The binder covered a surface of the YolD-like protein built from β-strands and their connecting loops, where aliphatic and aromatic side chains lay among polar and charged ones. The binder was an antibody Fv.

Target sequence: MARNQRLVTDLDFQEAVEKQAAVRVFKDDHMVDSNAVVLRYSEKTVVVQTRVSDLTYYDRETCEFFEMKK

Starting design: VH: QVQLVQSGAEVKKPGSSVKVSCKASGGILRNYPIHWVRQAPGQGLEWMGGIGLLLGAIDYNQRFKGRVTITADESTSTAYMELSSLRSEDTAVYYCARTSPEFGGFIVFAYWGQGTLVTVSS VL: DIVMTQTPLSLSVTPGQPASISCRSSQSLDPGVDITFLHWYLQKPGQSPQLLIYFASDRESGVPDRFSGSGSGTDFTLKISRVEAEDVGVYYCMQTHSPPPTFGQGTKLEIK

The predicted pose of the binder on its target:
Amino acid sequence: MARNQRLVTDLDFQEAVEKQAAVRVFKDDHMVDSNAVVLRYSEKTVVVQTRVSDLTYYDRETCEFFEMKK
Amino acid sequence: QVQLVQSGAEVKKPGSSVKVSCKASGGILRNYPIHWVRQAPGQGLEWMGGIGLLLGAIDYNQRFKGRVTITADESTSTAYMELSSLRSEDTAVYYCARTSPEFGGFIVFAYWGQGTLVTVSS
Amino acid sequence: DIVMTQTPLSLSVTPGQPASISCRSSQSLDPGVDITFLHWYLQKPGQSPQLLIYFASDRESGVPDRFSGSGSGTDFTLKISRVEAEDVGVYYCMQTHSPPPTFGQGTKLEIK
Repeated sequence: MARNQRLVTDLDFQEAVEKQAAVRVFKDDHMVDSNAVVLRYSEKTVVVQTRVSDLTYYDRETCEFFEMKK
Repeated sequence: QVQLVQSGAEVKKPGSSVKVSCKASGGILRNYPIHWVRQAPGQGLEWMGGIGLLLGAIDYNQRFKGRVTITADESTSTAYMELSSLRSEDTAVYYCARTSPEFGGFIVFAYWGQGTLVTVSS
Repeated sequence: DIVMTQTPLSLSVTPGQPASISCRSSQSLDPGVDITFLHWYLQKPGQSPQLLIYFASDRESGVPDRFSGSGSGTDFTLKISRVEAEDVGVYYCMQTHSPPPTFGQGTKLEIK
């Protein structure tokens, strides 16, 4: 089983965008997304795609993002 | 470089079904969702749904309420849209459309198929 | 669903004159990530739609610079600085901020 890496820095998020990384998203110790693709990030926001027509905007400071390997 | 080629025009009776195909040249179906958009004669554009193999998701516009089924065959790089219980108001041109790599997963339709006319008449 | 309202629904323009098309959304298309989820397409007679402008103001590759898009929030404009004969067709705005993606009703541009 591949180990999940936490995305923290701009470099982490930039790499995730470039490789279309799948992530799990946690808020308040709850997983709020189990398979989302990182599309864009800013200082305060991470944009992910979880469904074909649906985008979700997570607060970068209050959420945790873990890259899913392979 | 990407080309979306659709199946040919069809004439159908009310109550029947139609299945339209959309083949993506270049074999890159997995990485980018395929969407379906229809246009009734003299009318505007209406999004029907989409399928994303990388996302493992299929989304439908609720207006079609289970009459639309979207599938894909990755081995042939072909997406399909089936519309059942056809009515005369389903007469339209049906397009497949796709984003380009520069937009990632954002829904910006840079590539469109040539369209498939489906005529529903008695 | 987000309702997209275009005005005018029809335009008749003398070649070389400017044209302006308005698109208004029922809710903001700006989610605070420096992207506006509003796109413009042209459908020339007998053709599939083609992308002109994405993210409100960015021109797609190969689109002439006489086409420009602007706006934010709920109000958007497509401008053509000098209309040419090949610009005839129907122009559609589309939002992708919230599902389902929705289009405006279209604006038909004709040459006088």

Every structure and binding outcome here came from computation, not from experiment. Binder residues carry H: or L: for the heavy or light chain, numbered sequentially along each chain, and target residues have no prefix. Each round altered the parent, the best design up to that point.

Round 1 introduced H:Pro33Asp/L:Pro31Tyr/L:Pro99Gly, and predicted binding was weaker. The prolines had rested against Val52, Tyr57 and the Ser53–Asp54 pair, respectively. The variant could not be placed reliably on the target, so its contacts were unknown and no single substitution could be blamed.

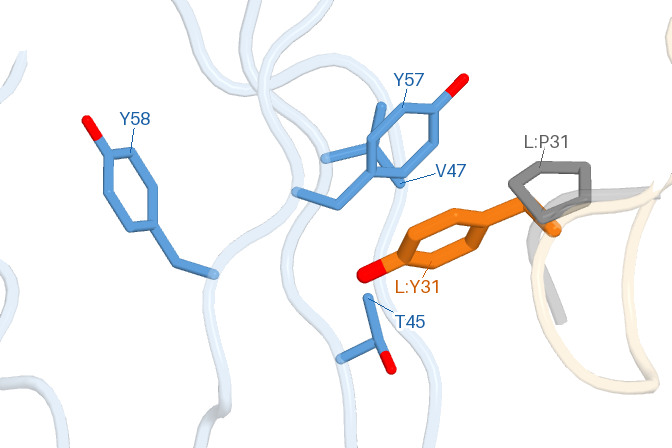
L:Pro31Tyr is shown near Val47 and Tyr57, with the old side chain gray, the new one orange and target residues blue. Throughout, dashed lines are the polar contacts of just the one model drawn; a bond that most other predictions lack is treated as absent in the text.

In round 2, H:Gly50Leu was predicted to destabilize the complex severely. This CDR-H2 glycine had just grazed Val52, and with leucine no dependable binding arrangement emerged. There was probably too little room for a large side chain.

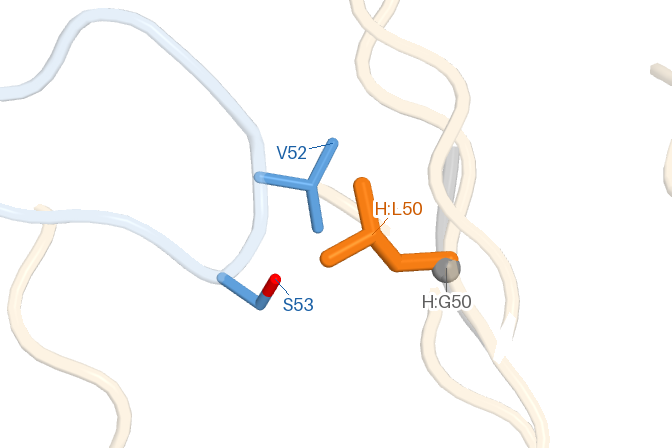
H:Gly50Leu is laid onto the parent's pose beside Val52 and Ser53.

Round 3, L:Pro31Met, left predicted binding about the same. Methionine lay against Tyr57 as the CDR-L1 proline had, although neighboring L:Val33 lost its packing with Thr45 and Val47. The starting design remained the parent.

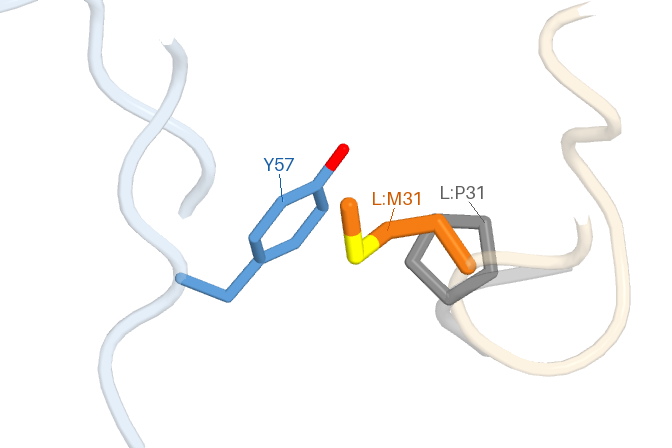
L:Pro31Met is shown with Tyr57.

H:Ala57Ser, in round 4, was predicted to stabilize the complex. Serine kept alanine's contact with Arg51 and added a hydrogen bond to the Val52 backbone, while H:Leu55 also reached Arg51. A small hydroxyl group apparently suited the exposed backbone of this target loop. The variant became the parent.

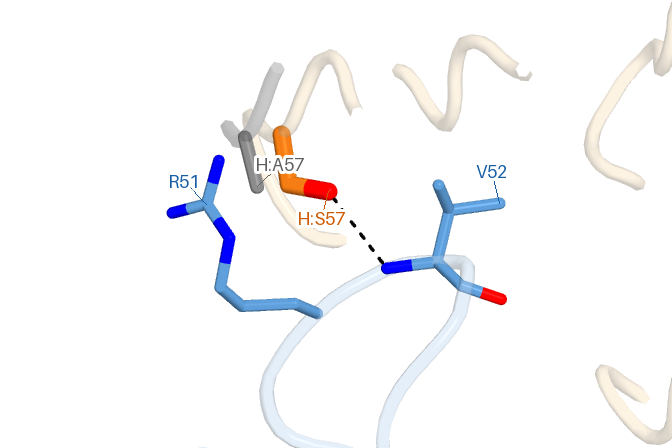
H:Ala57Ser is shown with Arg51 and Val52.

Round 5 combined H:Gly50Leu/H:Leu55Ser/L:Phe37Trp, and predicted binding was far weaker. H:Leu55 had covered Val37, Gln49, Arg51 and Val52, and L:Phe37 had met the target's Leu55. No trustworthy model showed what replaced those contacts, but round 2 suggested that H:Gly50Leu alone could account for the loss.

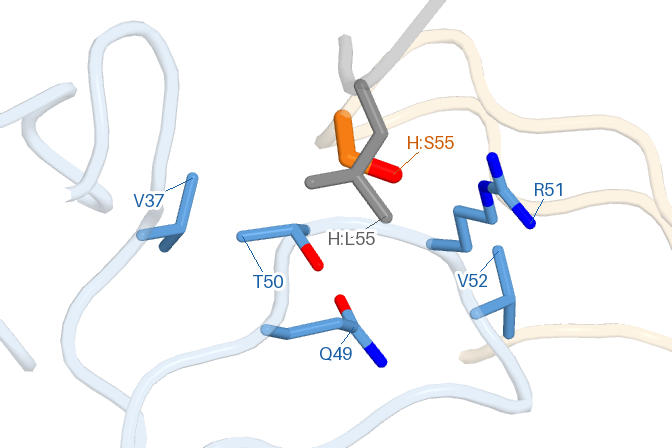
H:Leu55Ser is shown near Val37, Gln49, Arg51 and Val52.

In round 6, H:Leu54Ile/H:Leu55Ser/H:Ser57Gly was predicted to be damaging. Isoleucine lost the hold of H:Leu54 on Gln20 and Val37, H:Ser55 only brushed Val37, and glycine gave up the Arg51 contact and serine's hydrogen bond. New backbone hydrogen bonds, from H:Gly56 to Val52 and L:Val33 to Arg40, seemingly could not make up for the lost CDR-H2 packing.

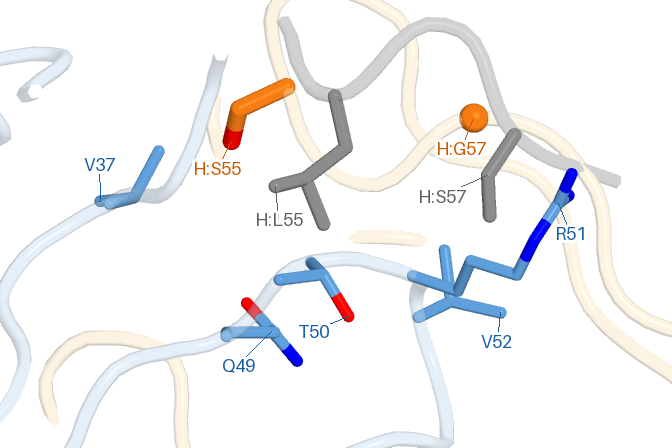
H:Leu55Ser/H:Ser57Gly is shown with Val37, Arg51 and Val52.

Round 7 brought H:Gly52Ser/L:Gly32Pro/L:Pro99Ser, and predicted binding was stronger. Both glycines had scarcely reached the target; now H:Ser52 sat against Val52 and L:Pro32 against Tyr57. In CDR-L3, serine kept proline's Ser53 contact, dropped Asp54 and gained a hydrogen bond to Ser53. These gains apparently outweighed some lost contacts nearby and the approach of H:Asp59 to the similarly charged Asp54. All three substitutions were carried forward, their separate contributions unresolved.

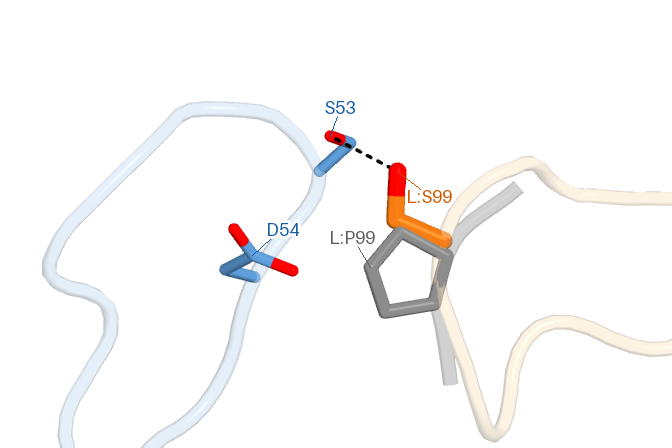
L:Pro99Ser is shown with Ser53 and Asp54.

H:Phe103Leu/L:Pro31Tyr/L:Phe37Leu, in round 8, was predicted to be advantageous. Where proline had touched only Tyr57, tyrosine spread across Val47, Leu55 and Tyr57 and hydrogen-bonded to the backbone of Leu55 and Thr56. Tyrosine can cover nonpolar side chains with its ring while its hydroxyl engages a strand's backbone. L:Leu37 drew back from Leu55, and H:Leu103 skimmed Arg40, where phenylalanine had made no lasting contact. This combination became the parent.

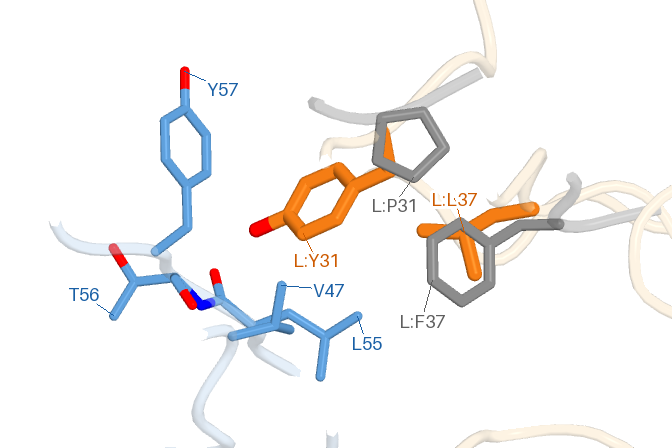
L:Pro31Tyr/L:Phe37Leu is shown with Val47, Leu55, Thr56 and Tyr57.

Round 9, H:Asn31Leu/H:Gly50Arg/L:Pro32Trp, was predicted to be severely damaging. In the parent, the H:Asn31 backbone had bonded to Gln20, and L:Pro32 had fitted against Thr45 and Tyr57. The variant found no convincing placement. Crowding at H:Gly50, beside Val52, was again plausible, though tryptophan's bulk may have contributed.

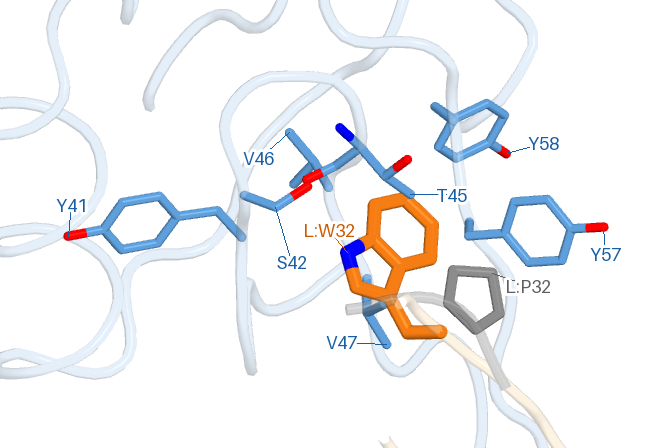
L:Pro32Trp is laid onto the parent's pose near Thr45, Val47 and Tyr57.

With H:Ser52Gln/H:Ile58Asn/L:Ser99Leu in round 10, predicted binding was weaker. Glutamine retained the Val52 contact and bonded to Gln49, and H:Asn58 preserved the backbone bond to Arg51. Leucine, however, could not supply serine's hydrogen bond to Ser53, and the CDR-H2 leucines slipped off Gln20 and Thr50. Which loss mattered was unclear.

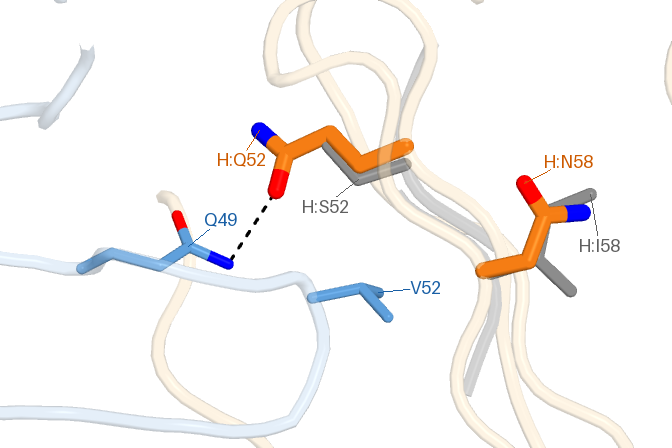
H:Ser52Gln/H:Ile58Asn is shown with Gln49 and Val52.

Round 11 made the reversions H:Ser57Ala/H:Leu103Phe/L:Pro32Gly, which were predicted to destabilize the complex greatly. They removed the hydroxyl that bonded to Val52, the leucine near Arg40 and the ring that met Thr45 and Tyr57. No reliable arrangement emerged, perhaps because both chains lost support at once.

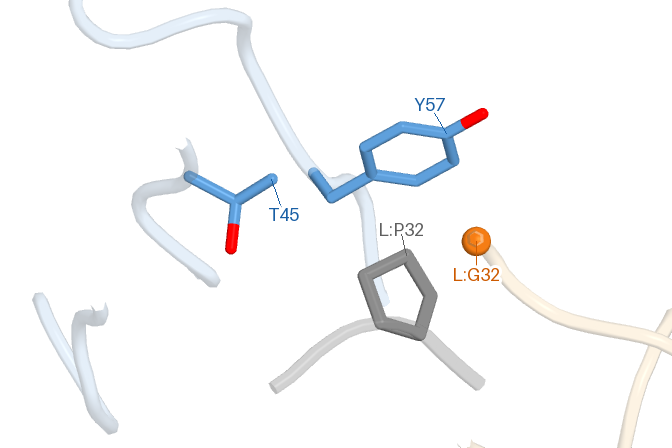
L:Pro32Gly is shown with Thr45 and Tyr57.

In round 12, H:Leu29Phe/H:Ile58Thr/L:Tyr31Ala was predicted to be tolerated, with no clear gain, and the parent stayed. H:Phe29, like the leucine, made no steady contact, and H:Thr58 kept the backbone bond to Arg51. Of tyrosine's partners, alanine retained only Tyr57. A restored bond from H:Asp59 to the Val52 backbone may have compensated, or tyrosine mattered less than its contacts implied.

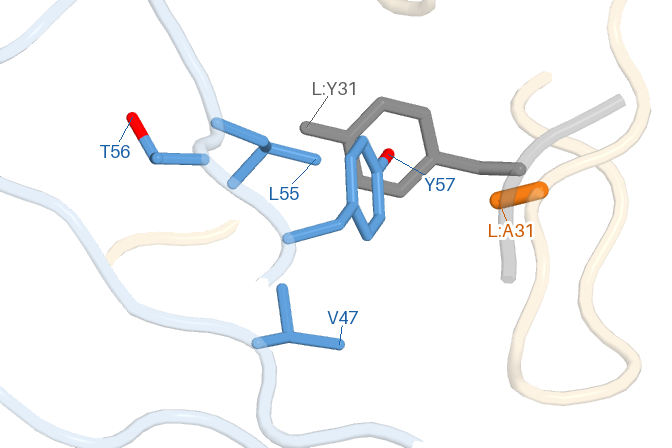
L:Tyr31Ala is shown with Val47, Leu55, Thr56 and Tyr57.

H:Leu29Phe/H:Val108Ile/L:Pro32Gly gave weaker predicted binding in round 13. Neither heavy-chain position engaged the target steadily before or after, whereas glycine lost proline's packing against Thr45 and Tyr57. That loss, perhaps with a more flexible CDR-L1, was the likeliest cause, although it was not isolated.

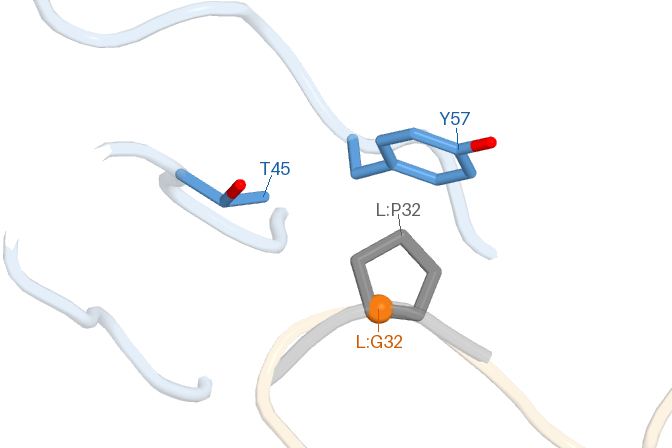
L:Pro32Gly is shown beside Thr45 and Tyr57.

Round 14, H:Tyr32Gln/H:Leu55Tyr/H:Ile58Trp, was predicted to destabilize the complex. H:Gln32 stayed at the fringe near Gln20, and H:Trp58 kept the backbone bond. H:Tyr55 held Val37 and Gln49 but lost Thr50 and Arg51, while H:Leu54 left Val37 and H:Ser57 left Arg51. The larger rings may have unsettled CDR-H2.

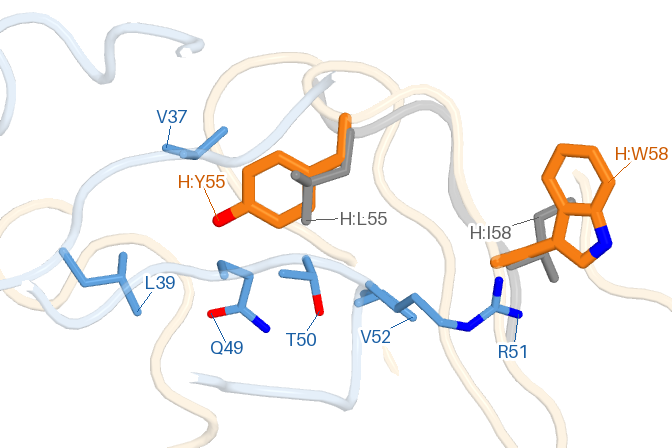
H:Leu55Tyr/H:Ile58Trp is shown with Val37, Gln49, Thr50 and Arg51.

Round 15 tested L:Leu37Phe alone, and predicted binding was weaker. Phenylalanine pressed against the target's Leu55, which leucine had only grazed, but L:Tyr31 lost its packing on that same residue. The two rings may have competed for space, making leucine the better fit in this parent.

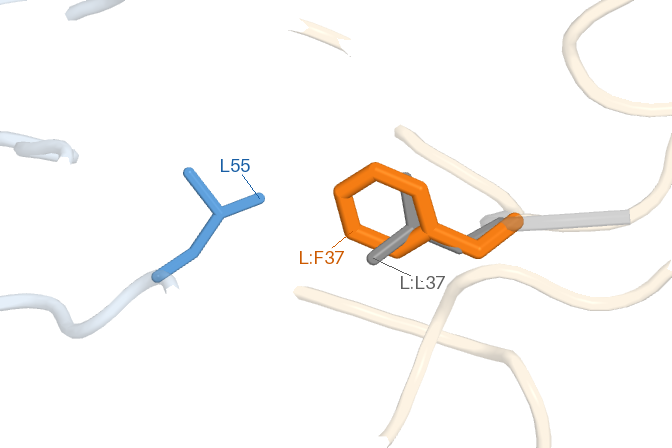
L:Leu37Phe is shown with the target's Leu55.

In round 16, H:Leu55Lys/L:Pro32Val/L:Ser99Tyr was predicted to be highly damaging. Lysine put a positive charge where leucine had met Val37 and Arg51, valine replaced the ring on Tyr57, and tyrosine added bulk where serine had bonded to Ser53. Without a dependable model of the complex, each remained only a possible cause.

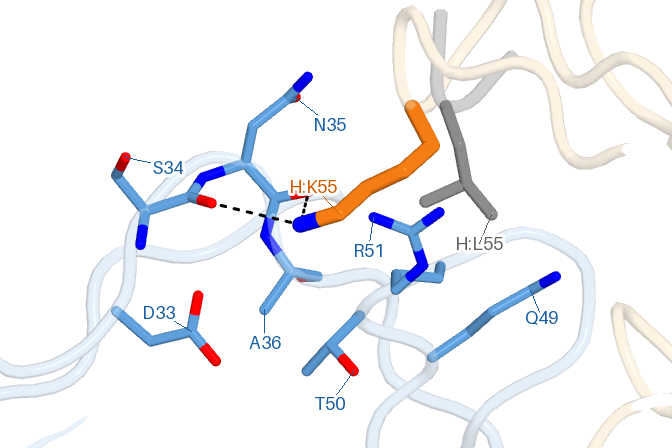
H:Leu55Lys is shown near Asn35, Gln49, Thr50 and Arg51.

Round 17 introduced H:Ser52Trp/H:Leu55Met/H:Gly105Gln, which weakened predicted binding. Tryptophan extended beyond Val52 onto Val37, Gln49 and Arg51, formerly covered by H:Leu55, while methionine turned toward Asn35 and Ala36. H:Gln105 exchanged glycine's backbone bond to Gln49 for packing there and a bond to Gln20. H:Leu54 lost Gln20 and Val37, so the new contacts seemed to displace more useful ones.

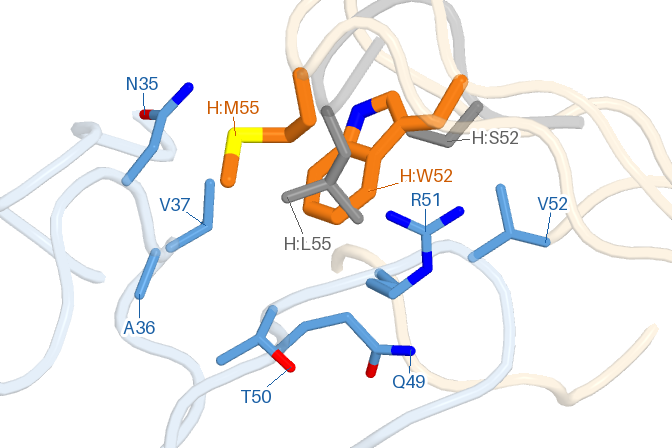
H:Ser52Trp/H:Leu55Met is shown with Asn35, Val37, Gln49 and Val52.

L:Tyr31Ala/L:Ile35Leu/L:Ser99Pro, in round 18, left predicted binding essentially unchanged and was not kept. Alanine again held only Tyr57, while L:Leu35 settled onto Arg40, which isoleucine had merely brushed. Proline traded the Ser53 hydrogen bond for contact with Asp54, and H:Asp59 no longer lay close to that negative charge. Gains and losses may have cancelled.

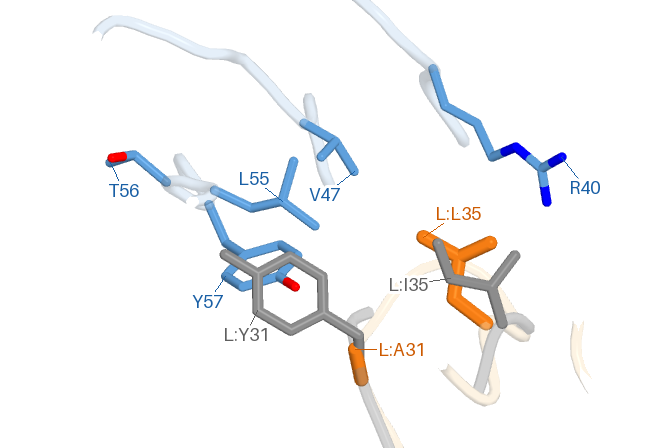
L:Tyr31Ala/L:Ile35Leu is shown with Arg40, Leu55 and Tyr57.

The best design was therefore the one from round 8, whose predicted binding was far stronger than at the start and whose interface was modelled with confidence. It carried H:Gly52Ser/H:Ala57Ser/H:Phe103Leu and L:Pro31Tyr/L:Gly32Pro/L:Phe37Leu/L:Pro99Ser.

Final design: VH: QVQLVQSGAEVKKPGSSVKVSCKASGGILRNYPIHWVRQAPGQGLEWMGGISLLLGSIDYNQRFKGRVTITADESTSTAYMELSSLRSEDTAVYYCARTSPELGGFIVFAYWGQGTLVTVSS VL: DIVMTQTPLSLSVTPGQPASISCRSSQSLDYPVDITLLHWYLQKPGQSPQLLIYFASDRESGVPDRFSGSGSGTDFTLKISRVEAEDVGVYYCMQTHSSPPTFGQGTKLEIK

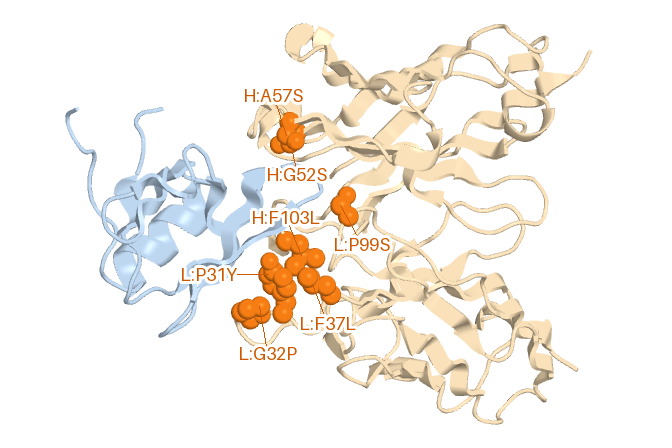
The whole final complex is shown with the target pale blue, the binder pale orange and side chains that differ from the start as orange spheres.

Around Arg51, Val52 and Ser53, the predictions favored small polar side chains. H:Ser57 had the clearest support, while H:Ser52 and L:Ser99 were favored only as part of a group, and proline was tolerated in place of L:Ser99 in one combination. H:Asp59 supplied a salt bridge to Arg51, and H:Phe106 covered Leu39, Arg40 and Leu55, though neither was varied.

Over the strands, the predictions favored compact nonpolar packing: H:Leu54 and H:Leu55 near Val37, and L:Pro32 on Thr45 and Tyr57, all judged from combined substitutions. Leucine was preferred to phenylalanine at L:37 when L:Tyr31 was present. That tyrosine made broad contacts but appeared replaceable alongside other changes.

The clearest thing to avoid was bulk at H:Gly50. Predicted binding also fell in every variant that replaced H:Leu55 or L:Pro32 or enlarged H:Ser52, even when the new side chain made contacts of its own.